Nanobody substitutions against a Thermoproteaceae AAA+ ATPase domain-containing protein

The target is an AAA+ ATPase domain-containing protein from Thermoproteaceae.

Target sequence: MFTVFIVGTAGSGKTTLVSTFAEWLENNQYDVAIVNLDPAVEYVPYIPDIDIRDVVSARELMRKYKLGPNGSIIAAIDMLAVRAQEIKSQIMDIGANYVLIDTPGQMELFAFRSVGSVLINRLSMDRSAVVFVIDATQAQTPSGYVSSMLLALSTQFRFNMPQVNVLNKIDLLDRSVVDEILEWSEETDLLREALMSNQANKLEADLSVRLSDILTAIGTIPRPIPISAKTGEGLDALYRVLHNVYVGGSDYDYLE

Starting nanobody, numbered sequentially along the chain: EVQLLESGGGEVQPGGSLRLSCAASGFTFSDYLMSWYRQAPGKQREWVSTIGFVGFTEYAESVKGRFTISRDNAKNTLYLQMSSLRAEDTAVYYCAKLRNDTANPTSVSSADYWGQGTLVTVKP

Modelled complex:
Amino acid sequence: MFTVFIVGTAGSGKTTLVSTFAEWLENNQYDVAIVNLDPAVEYVPYIPDIDIRDVVSARELMRKYKLGPNGSIIAAIDMLAVRAQEIKSQIMDIGANYVLIDTPGQMELFAFRSVGSVLINRLSMDRSAVVFVIDATQAQTPSGYVSSMLLALSTQFRFNMPQVNVLNKIDLLDRSVVDEILEWSEETDLLREALMSNQANKLEADLSVRLSDILTAIGTIPRPIPISAKTGEGLDALYRVLHNVYVGGSDYDYLE
Amino acid sequence: EVQLLESGGGEVQPGGSLRLSCAASGFTFSDYLMSWYRQAPGKQREWVSTIGFVGFTEYAESVKGRFTISRDNAKNTLYLQMSSLRAEDTAVYYCAKLRNDTANPTSVSSADYWGQGTLVTVKP
Repeated sequence: MFTVFIVGTAGSGKTTLVSTFAEWLENNQYDVAIVNLDPAVEYVPYIPDIDIRDVVSARELMRKYKLGPNGSIIAAIDMLAVRAQEIKSQIMDIGANYVLIDTPGQMELFAFRSVGSVLINRLSMDRSAVVFVIDATQAQTPSGYVSSMLLALSTQFRFNMPQVNVLNKIDLLDRSVVDEILEWSEETDLLREALMSNQANKLEADLSVRLSDILTAIGTIPRPIPISAKTGEGLDALYRVLHNVYVGGSDYDYLE
Repeated sequence: EVQLLESGGGEVQPGGSLRLSCAASGFTFSDYLMSWYRQAPGKQREWVSTIGFVGFTEYAESVKGRFTISRDNAKNTLYLQMSSLRAEDTAVYYCAKLRNDTANPTSVSSADYWGQGTLVTVKP
């Protein structure tokens, strides 16, 4: 059983990726279970095998603890952390090869609080990984790219498990724009040059360059995998990287 | 070093109330689930209650409606308000810091640090 936590900001295409990647895995002869851990999501394009909305009444949490909508989301995640054994037992009873876990989309309420990292650790199995979803449309500027990679690094430190970064929504950008983002991930000098060309804010440009140099020097953030959750482009590459994490194999370069 | 220091135990008549406290130090209190356990004479240690980071609570069936767990993260203190006490509530009560890598808070193995306990005696 391989447990994959799908993490990303609201609007990054995280929930669409869960749906499309589950379908891709099923078409490749894998049993897949889908778990929705987002108590605030209204619509999902998949049928979850486990849906936290069925076990959590946000209205009752708001009433019992006198919370607003954001407070009720935090309380729901807190409840999940306390009751993680029940959720793990349900996941184990399904017996799927892959378990895709759709995490809460509000990162300030989930990924950047201790309760979120504890929940993920309490739900993790023998083999688990994070897929961090970057919105390519927000990463098409040099500063947007650095911001996105800082978020990816933050989740990597907080969750302390293997992480694969994906650059989603490449279907919305010209190929040359996607190639430029990928060049920034591979060539420090190109990223530095692009950051320096922002003449309107010298201090911000200098800070962004220093941050990008630190990210490169740390050397633990691999090149993001370009994908489209909408079209399914790049999901074969995502699977290859996740398969290598699962078997504990060596790092592989992507095949053309 | 992790320390958990319970207080507030004592003797009480049936139907009475007690408030237990647990002062925590040596770790970031707000980053951990916290629990109360108890051990009656001649019995195994059993789970009483667990509290989440922001206050979600779970209780053993034997204490639901009578006991209230709470925490003050600013003071690094865990509480157990006990009311409508019965003779079967007589036990040593333990404060416990739960491990973040376990899913089952009711298991004794889910706690990595314990206090020395405080005795609660409910007179017949």

All structures here, and all verdicts on whether a substitution strengthens, weakens or preserves binding, are computed rather than measured.

Design 1. Thr50Asp in CDR2 and Asp101Glu in CDR3 go into the starting nanobody, which is the first incumbent, or best design so far. Thr50 only grazes target Val82, and Asp101 only grazes target Asn121. For this variant, the predicted binding affinity declines, so neither substitution is kept. The variant cannot be placed reliably on the target, which leaves its contacts unknown. A carboxylate beside the hydrophobic Val82 could be costly to strip of water, but the two substitutions cannot be judged separately.

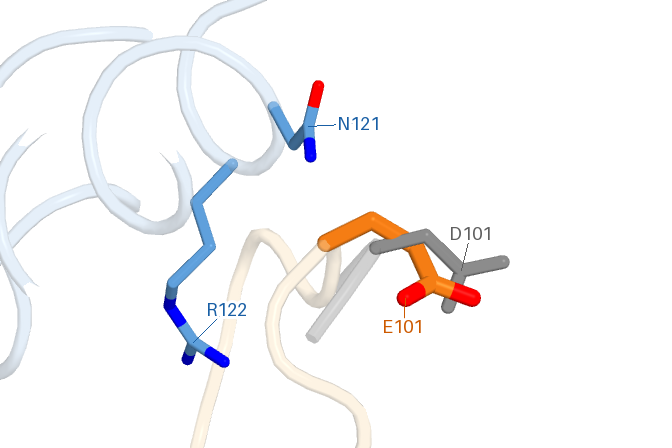
Asp101Glu near target Asn121 and Arg122, with the variant laid onto the earlier design's pose, the old side chain in gray, the new one in orange and target residues in blue. Here and below, any dashes link polar atoms that lie close in one sampled model; the discussion ignores those that don't recur across predictions.

Design 2. Ala103Glu changes a CDR3 residue that rests against target Ala84 and Gln85 and shares a backbone-to-backbone hydrogen bond with Gln85. Scored against the target, the variant shows a predicted loss in affinity, and the starting design stays. No trustworthy bound structure emerges. Backbone pairing holds two chains close together, so a plausible reading is that a long, charged side chain is harder to accommodate here than alanine's methyl group.

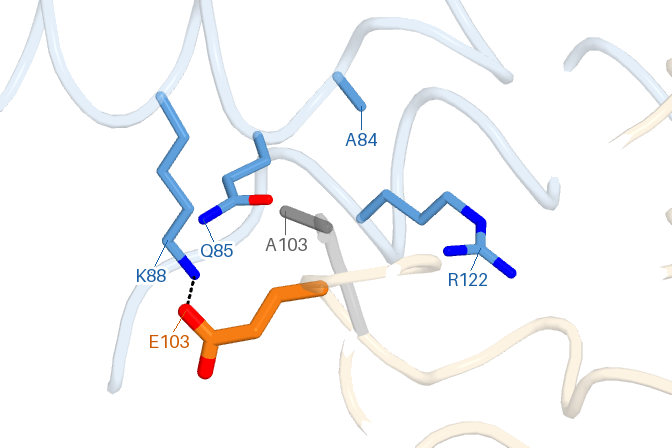
Binder Ala103Glu with target Ala84, Gln85, Lys88 and Arg122.

Design 3. Asp31Val in CDR1 is paired with Ala103His. Asp31 lies against target Ser114 and hydrogen-bonds to it, while Ala103 sits on target Ala84 and Gln85. The binder bearing both is predicted to underperform the incumbent and is set aside. Its binding geometry is uncertain. Valine has no side-chain group that can hydrogen-bond to serine, and histidine, like glutamate, is much larger than alanine. Either change, or both, could be responsible.

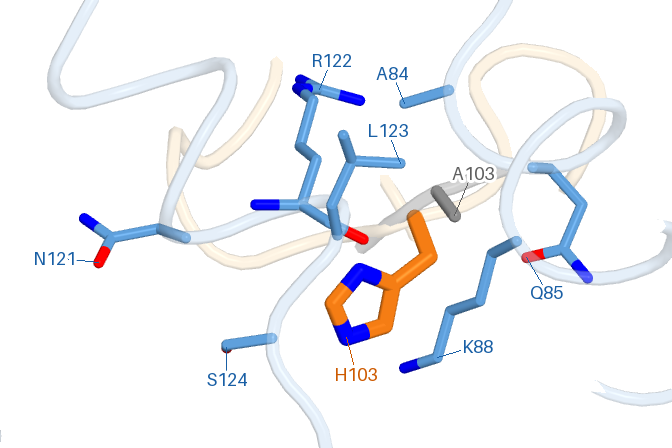
Binder Ala103His among target residues including Ala84, Gln85, Lys88 and Arg122.

Design 4. Phe56Met replaces a CDR2 ring that leans on target Asp78, Met79 and Val82, at a position whose backbone hydrogen-bonds to Asp78. Assessed with this substitution, the binder is predicted to outperform the incumbent by a wide margin, and it becomes the new incumbent. Met56 keeps the hydrogen bond and the contacts with Asp78 and Met79, gives up Val82, and reaches target Tyr65 and Ala75. The likely reason is shape: an unbranched, flexible hydrophobic chain can settle into a patch between helical residues that the rigid ring does not reach. As the only substitution, Phe56Met gets the credit.

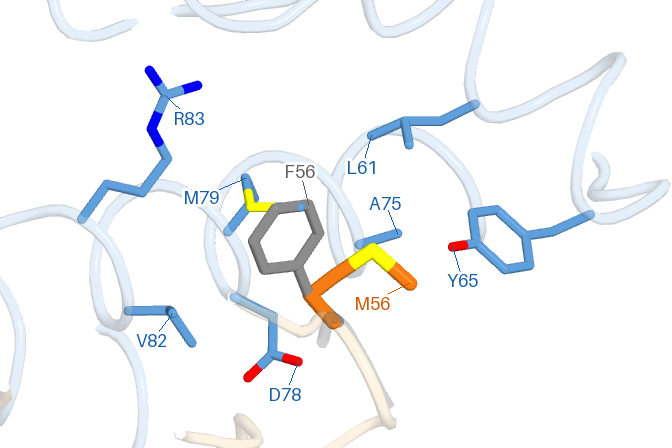
Binder Phe56Met with target Leu61, Tyr65, Ala75, Asp78, Met79, Val82 and Arg83.

Design 5. Thr102Glu and Pro105Val, both in CDR3, are added to the Met56 design. Thr102 hydrogen-bonds through its backbone to target Arg122, and Pro105 lightly brushes target Val82, Gln85 and Arg122. For the double variant, the computed affinity improves, and both substitutions are carried forward. Glu102 makes the same backbone bond, Val105 only skims Val82 and Arg122, and elsewhere binder Asp31 settles against target Ser114. These small shifts do not clearly explain the gain. An acid near Arg122 might help, as might releasing the loop from proline's constraint, although Glu102 forms no salt bridge in the model.

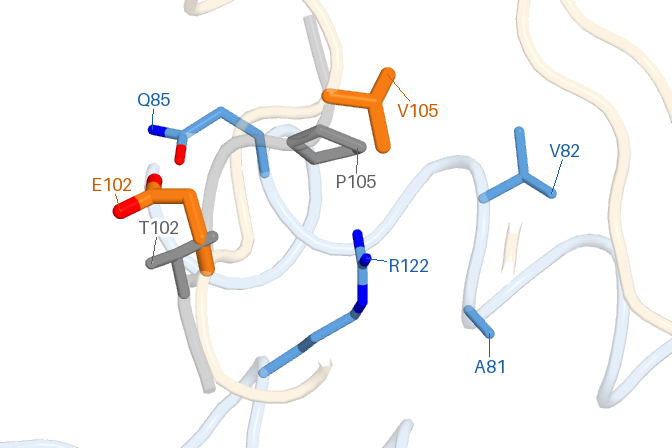
Binder Pro105Val and Thr102Glu with target Ala81, Val82, Gln85 and Arg122.

Design 6. Thr57Val swaps a hydroxyl for a methyl at a CDR2 position in marginal contact with target Met79 and Val82. Against the target, this variant shows essentially no change in predicted affinity, so the incumbent keeps Thr57. Val57 has only a glancing contact with Met79. The side chain seems to contribute little to the interface, which would explain why a replacement of similar shape is tolerated.

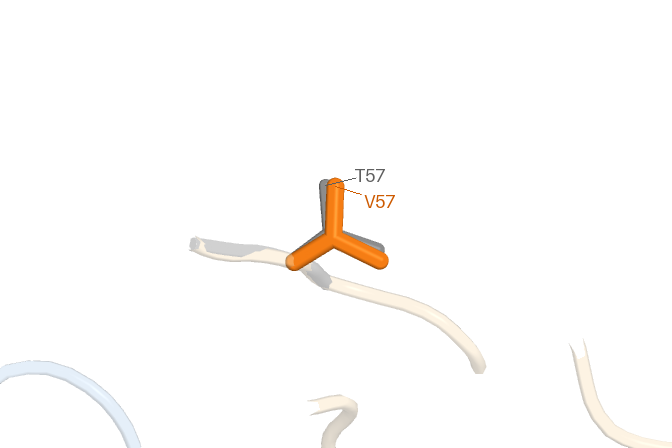
Binder Thr57Val, with no target residue near enough to be drawn.

Design 7. Leu33Met in CDR1 comes with Met56Phe. In the incumbent, Leu33 lies against target Arg122, and Met56 contacts target Tyr65, Ala75, Asp78 and Met79. The binder bearing this pair is expected to underperform the incumbent, and both are dropped. Met33 touches target Ala81 and Val82 as well as Arg122. Phe56 keeps its backbone bond to Asp78 but trades Tyr65 and Ala75 for target Val82 and Arg83, and binder Glu58 loses its packing against Arg83. The result agrees with the preference for methionine in design 4, though the share due to Met33 is unknown.

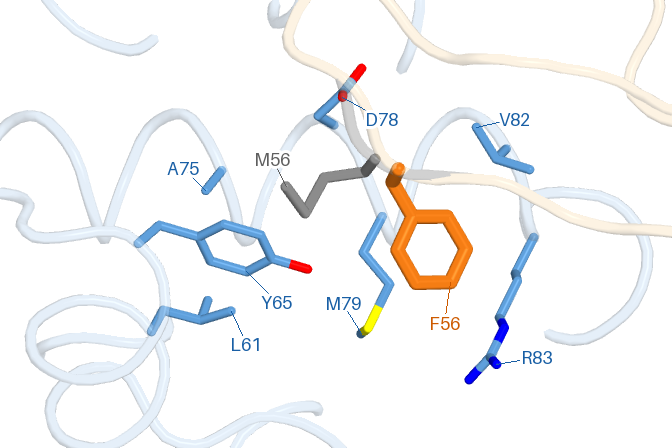
Binder Met56Phe among target residues including Tyr65, Ala75, Asp78, Met79, Val82 and Arg83.

Design 8. Val105Phe enlarges a CDR3 side chain that only just reaches target Val82 and Arg122. On assessment, the binder is predicted to fall behind the incumbent, so Val105 stays. Phe105 does make fuller contact with Val82, so the contacts alone do not account for the loss. Perhaps the loop accommodates the bulky ring only at some cost to its conformation.

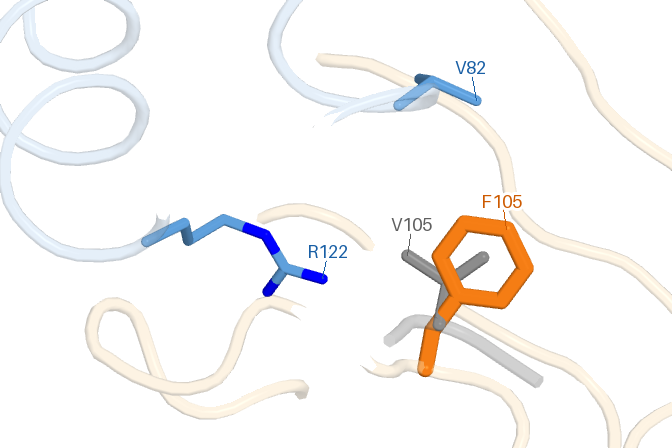
Binder Val105Phe with target Val82 and Arg122.

Design 9. Met56Gly and Thr57Asn alter neighbors in CDR2. Met56 nestles among target Tyr65, Ala75, Asp78 and Met79, while Thr57 skirts target Met79 and Val82. For this variant, the modelled affinity declines steeply, and the incumbent stands. Gly56 retains the backbone hydrogen bond to Asp78 but none of the packing. Asn57 is as peripheral as the threonine, and binder Thr50 gains contact with Val82. Losing the methionine side chain is the likeliest cause, given how strongly position 56 responds on its own, but Asn57 may contribute.

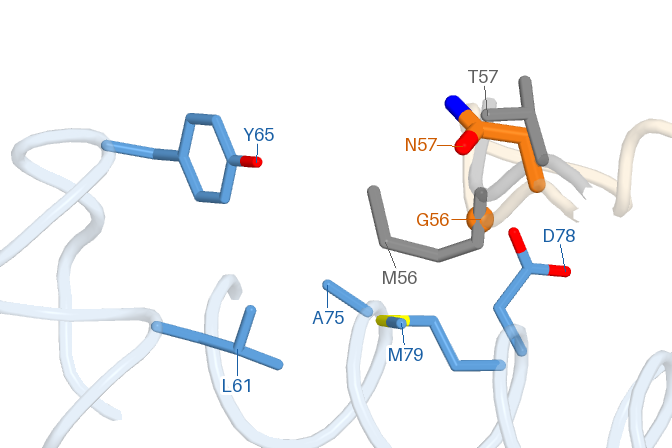
Binder Met56Gly and Thr57Asn with target Leu61, Tyr65, Ala75, Asp78 and Met79.

Design 10. Glu58Gln in CDR2 is combined with Leu98Asp in CDR3. Glu58 lies along target Val82 and Arg83 and forms a salt bridge with Arg83, whereas Leu98 makes slight contact with target Arg122. Scored against the target, the variant shows a large predicted loss in affinity and is not kept. Gln58 loses the bridge and most of its contact. Asp98 gains a salt bridge to Arg122, but binder Arg99 loses its backbone bond to that arginine, and binder Ala103 no longer rests against target Gln85. The new ion pair may come at the price of disturbing CDR3, and removing the charge at 58 may add to the cost.

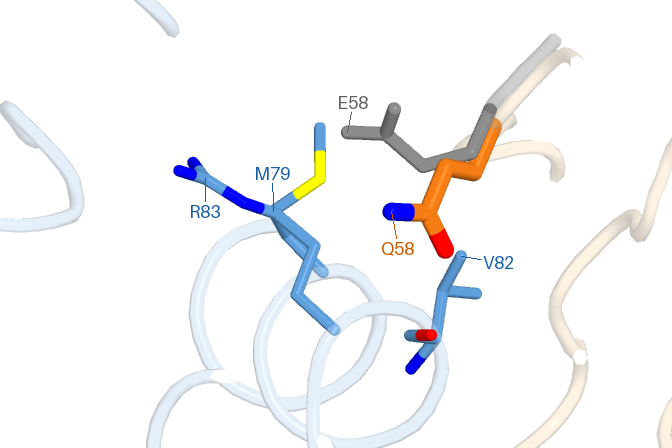
Binder Glu58Gln with target Met79, Val82 and Arg83.

Design 11. Ile51Pro is tried with Glu58Gln, both in CDR2. Ile51 hardly reaches target Val82, and Glu58 is the salt-bridge partner of target Arg83. The binder bearing both is predicted to perform far below the incumbent, and neither is retained. Gln58 still lies against Val82 and Arg83, without the bridge. Binder Asp31 and Phe53 lose their packing with target Ser114, while binder Leu33 picks up target Val82 and Val118. Binder Asn100 exchanges its Val118 contact for a backbone-to-backbone bond with target Arg122. Such scattered shifts suggest that proline distorts the strand leading into the CDR2 turn, though its effect cannot be separated from the lost charge.

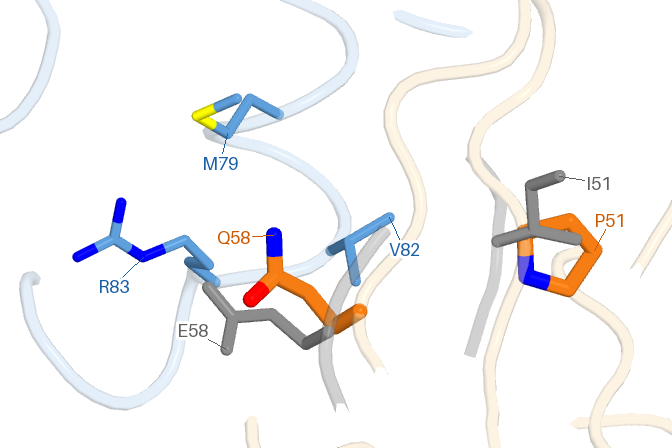
Binder Glu58Gln and Ile51Pro with target Met79, Val82 and Arg83.

Design 12. Asn100Val and Glu102Trp both fall in CDR3. Asn100 sits against target Val118, and the backbone of Glu102 hydrogen-bonds to target Arg122. Assessed with this pair, the binder is computed to underperform the incumbent heavily, and the incumbent is unchanged. There is no dependable model of the complex to read contacts from. Both substitutions replace polar residues with hydrophobic ones, one branched and one very large, which may upset the loop shape that presents backbone groups to Arg122.

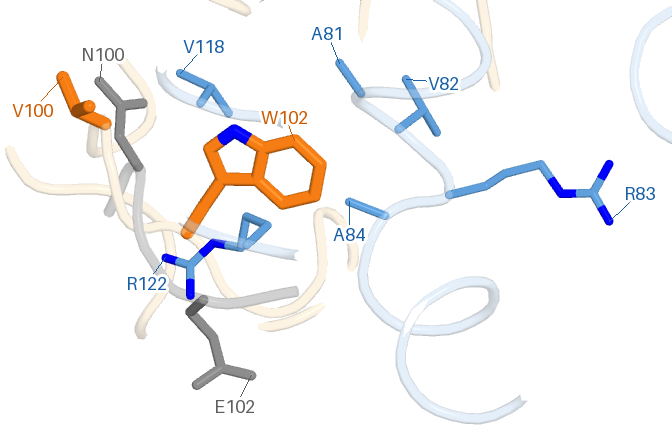
Binder Glu102Trp and Asn100Val with target Ala81, Val82, Arg83, Ala84, Val118 and Arg122.

Design 13. Phe53Leu and Glu58Asp each make a CDR2 side chain smaller. Phe53 contacts target Asp78, Ser114, Val115 and Val118, with a backbone hydrogen bond to Asp78. Glu58 lies against target Val82 and Arg83 and pairs with the arginine's charge. For this variant, the predicted affinity improves, and both substitutions enter the incumbent. Leu53 keeps the backbone bond and the contacts with Ser114, Val115 and Val118, but no longer presses against Asp78. Asp58 only brushes Val82 and Arg83, so the salt bridge is evidently dispensable in this design. Binder Leu33 gains contact with Val82, binder Asn100 gains a backbone-to-backbone bond with target Arg122, and binder Ala103 loses its packing with Arg122. A smaller residue at 53 may let the loops seat better while Asp58 preserves a negative charge near Arg83, but neither substitution is tested alone.

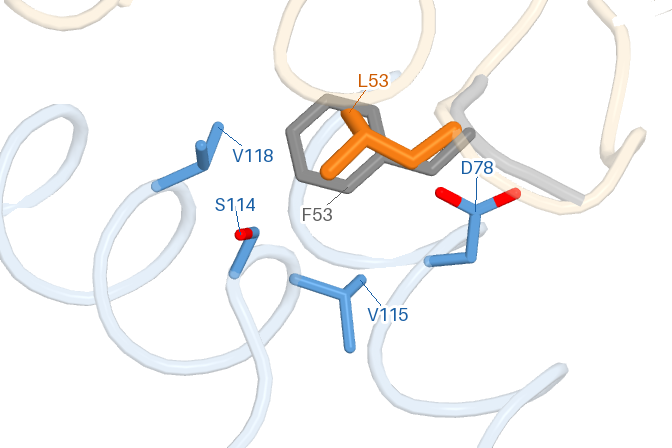
Binder Phe53Leu with target Asp78, Ser114, Val115 and Val118.

Design 14. Asp101Ser and Asn104Asp together move a negative charge along CDR3. Asp101 is at the fringe of target Asn121 and Arg122, and Asn104 rests against target Gln85. Set against the target, the variant shows about the same predicted affinity, so the incumbent remains. Ser101 stays peripheral and Asp104 keeps the Gln85 contact. These positions appear to tolerate small polar replacements, at least in this combination.

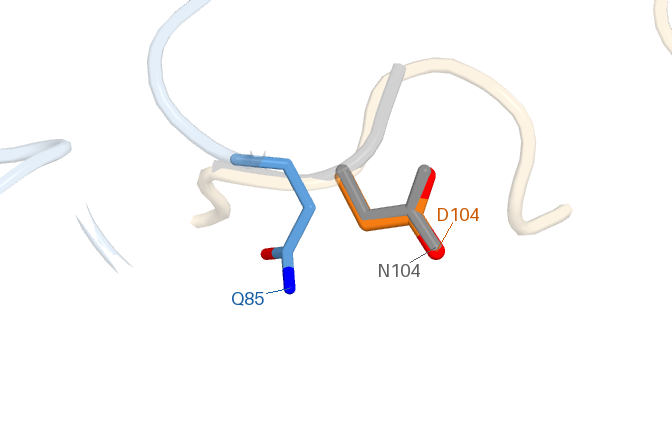
Binder Asn104Asp with target Gln85.

Design 15. Leu33Val in CDR1 accompanies Thr50Met in CDR2. Leu33 contacts target Val82 and Arg122, and Thr50 has only a faint contact with Val82. The binder bearing these two is predicted to fall far short of the incumbent, and neither is adopted. Its position on the target cannot be modelled with confidence. Valine may be too short to span Val82 and Arg122, or methionine may crowd the space beside Val82.

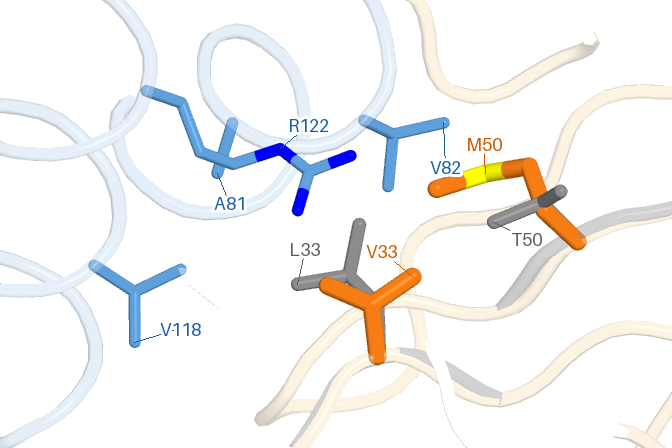
Binder Leu33Val and Thr50Met, laid onto the earlier design's pose, with target Ala81, Val82, Val118 and Arg122.

The best of the series is design 13, which carries Phe53Leu, Phe56Met, Glu58Asp, Thr102Glu and Pro105Val. It is predicted to bind far better than the starting nanobody, and its interface is modelled with confidence.

Final sequence: EVQLLESGGGEVQPGGSLRLSCAASGFTFSDYLMSWYRQAPGKQREWVSTIGLVGMTDYAESVKGRFTISRDNAKNTLYLQMSSLRAEDTAVYYCAKLRNDEANVTSVSSADYWGQGTLVTVKP

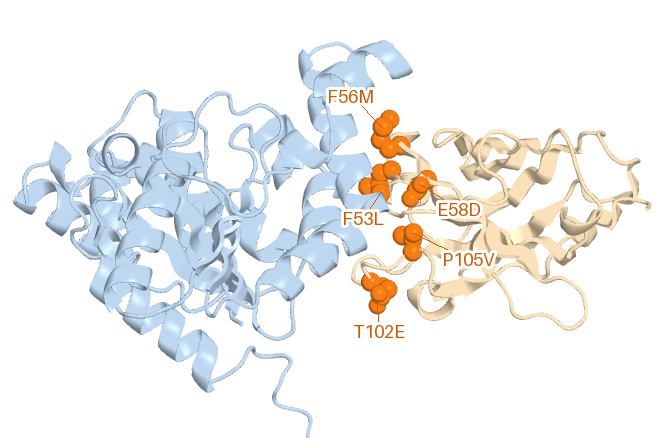
The whole final complex, with the target in pale blue, the binder in pale orange and the side chains that differ from the start as orange spheres.

Against this target, the predictions favor a CDR2 whose backbone at positions 53 to 56 hydrogen-bonds to target Asp78, with moderately sized hydrophobic side chains around it. The clearest preference is for methionine at 56, where it reaches target Tyr65 and Ala75. Binder Leu53 covers target Ser114, Val115 and Val118, Val54 meets target Ile74, and Leu33 in CDR1 spans target Val82 and Arg122. An acid at binder position 58 looks preferable to glutamine even without a salt bridge, though that evidence comes entirely from paired substitutions.

In CDR3, the predictions favor preserving the backbone bonds from binder positions 99, 100 and 102 to target Arg122, and from 103 to target Gln85. The best design does this with polar residues at 99, 100 and 102 and a small alanine at 103, and Glu102 and Val105 are favored as a pair. Binder positions 57, 101 and 104 appear to accept conservative changes.

On direct evidence, the predictions disfavor Phe56, Glu103 and Phe105 in the binder. With less certainty, they also argue against glycine at 56, proline at 51, aspartate at 98, histidine at 103, hydrophobic residues at 100 and 102, and the replacements tried for Asp31, Leu33 and Thr50. An added contact or salt bridge is not enough to raise predicted affinity here, and the safer choice is a side chain that fits while leaving the backbone hydrogen bonds in place.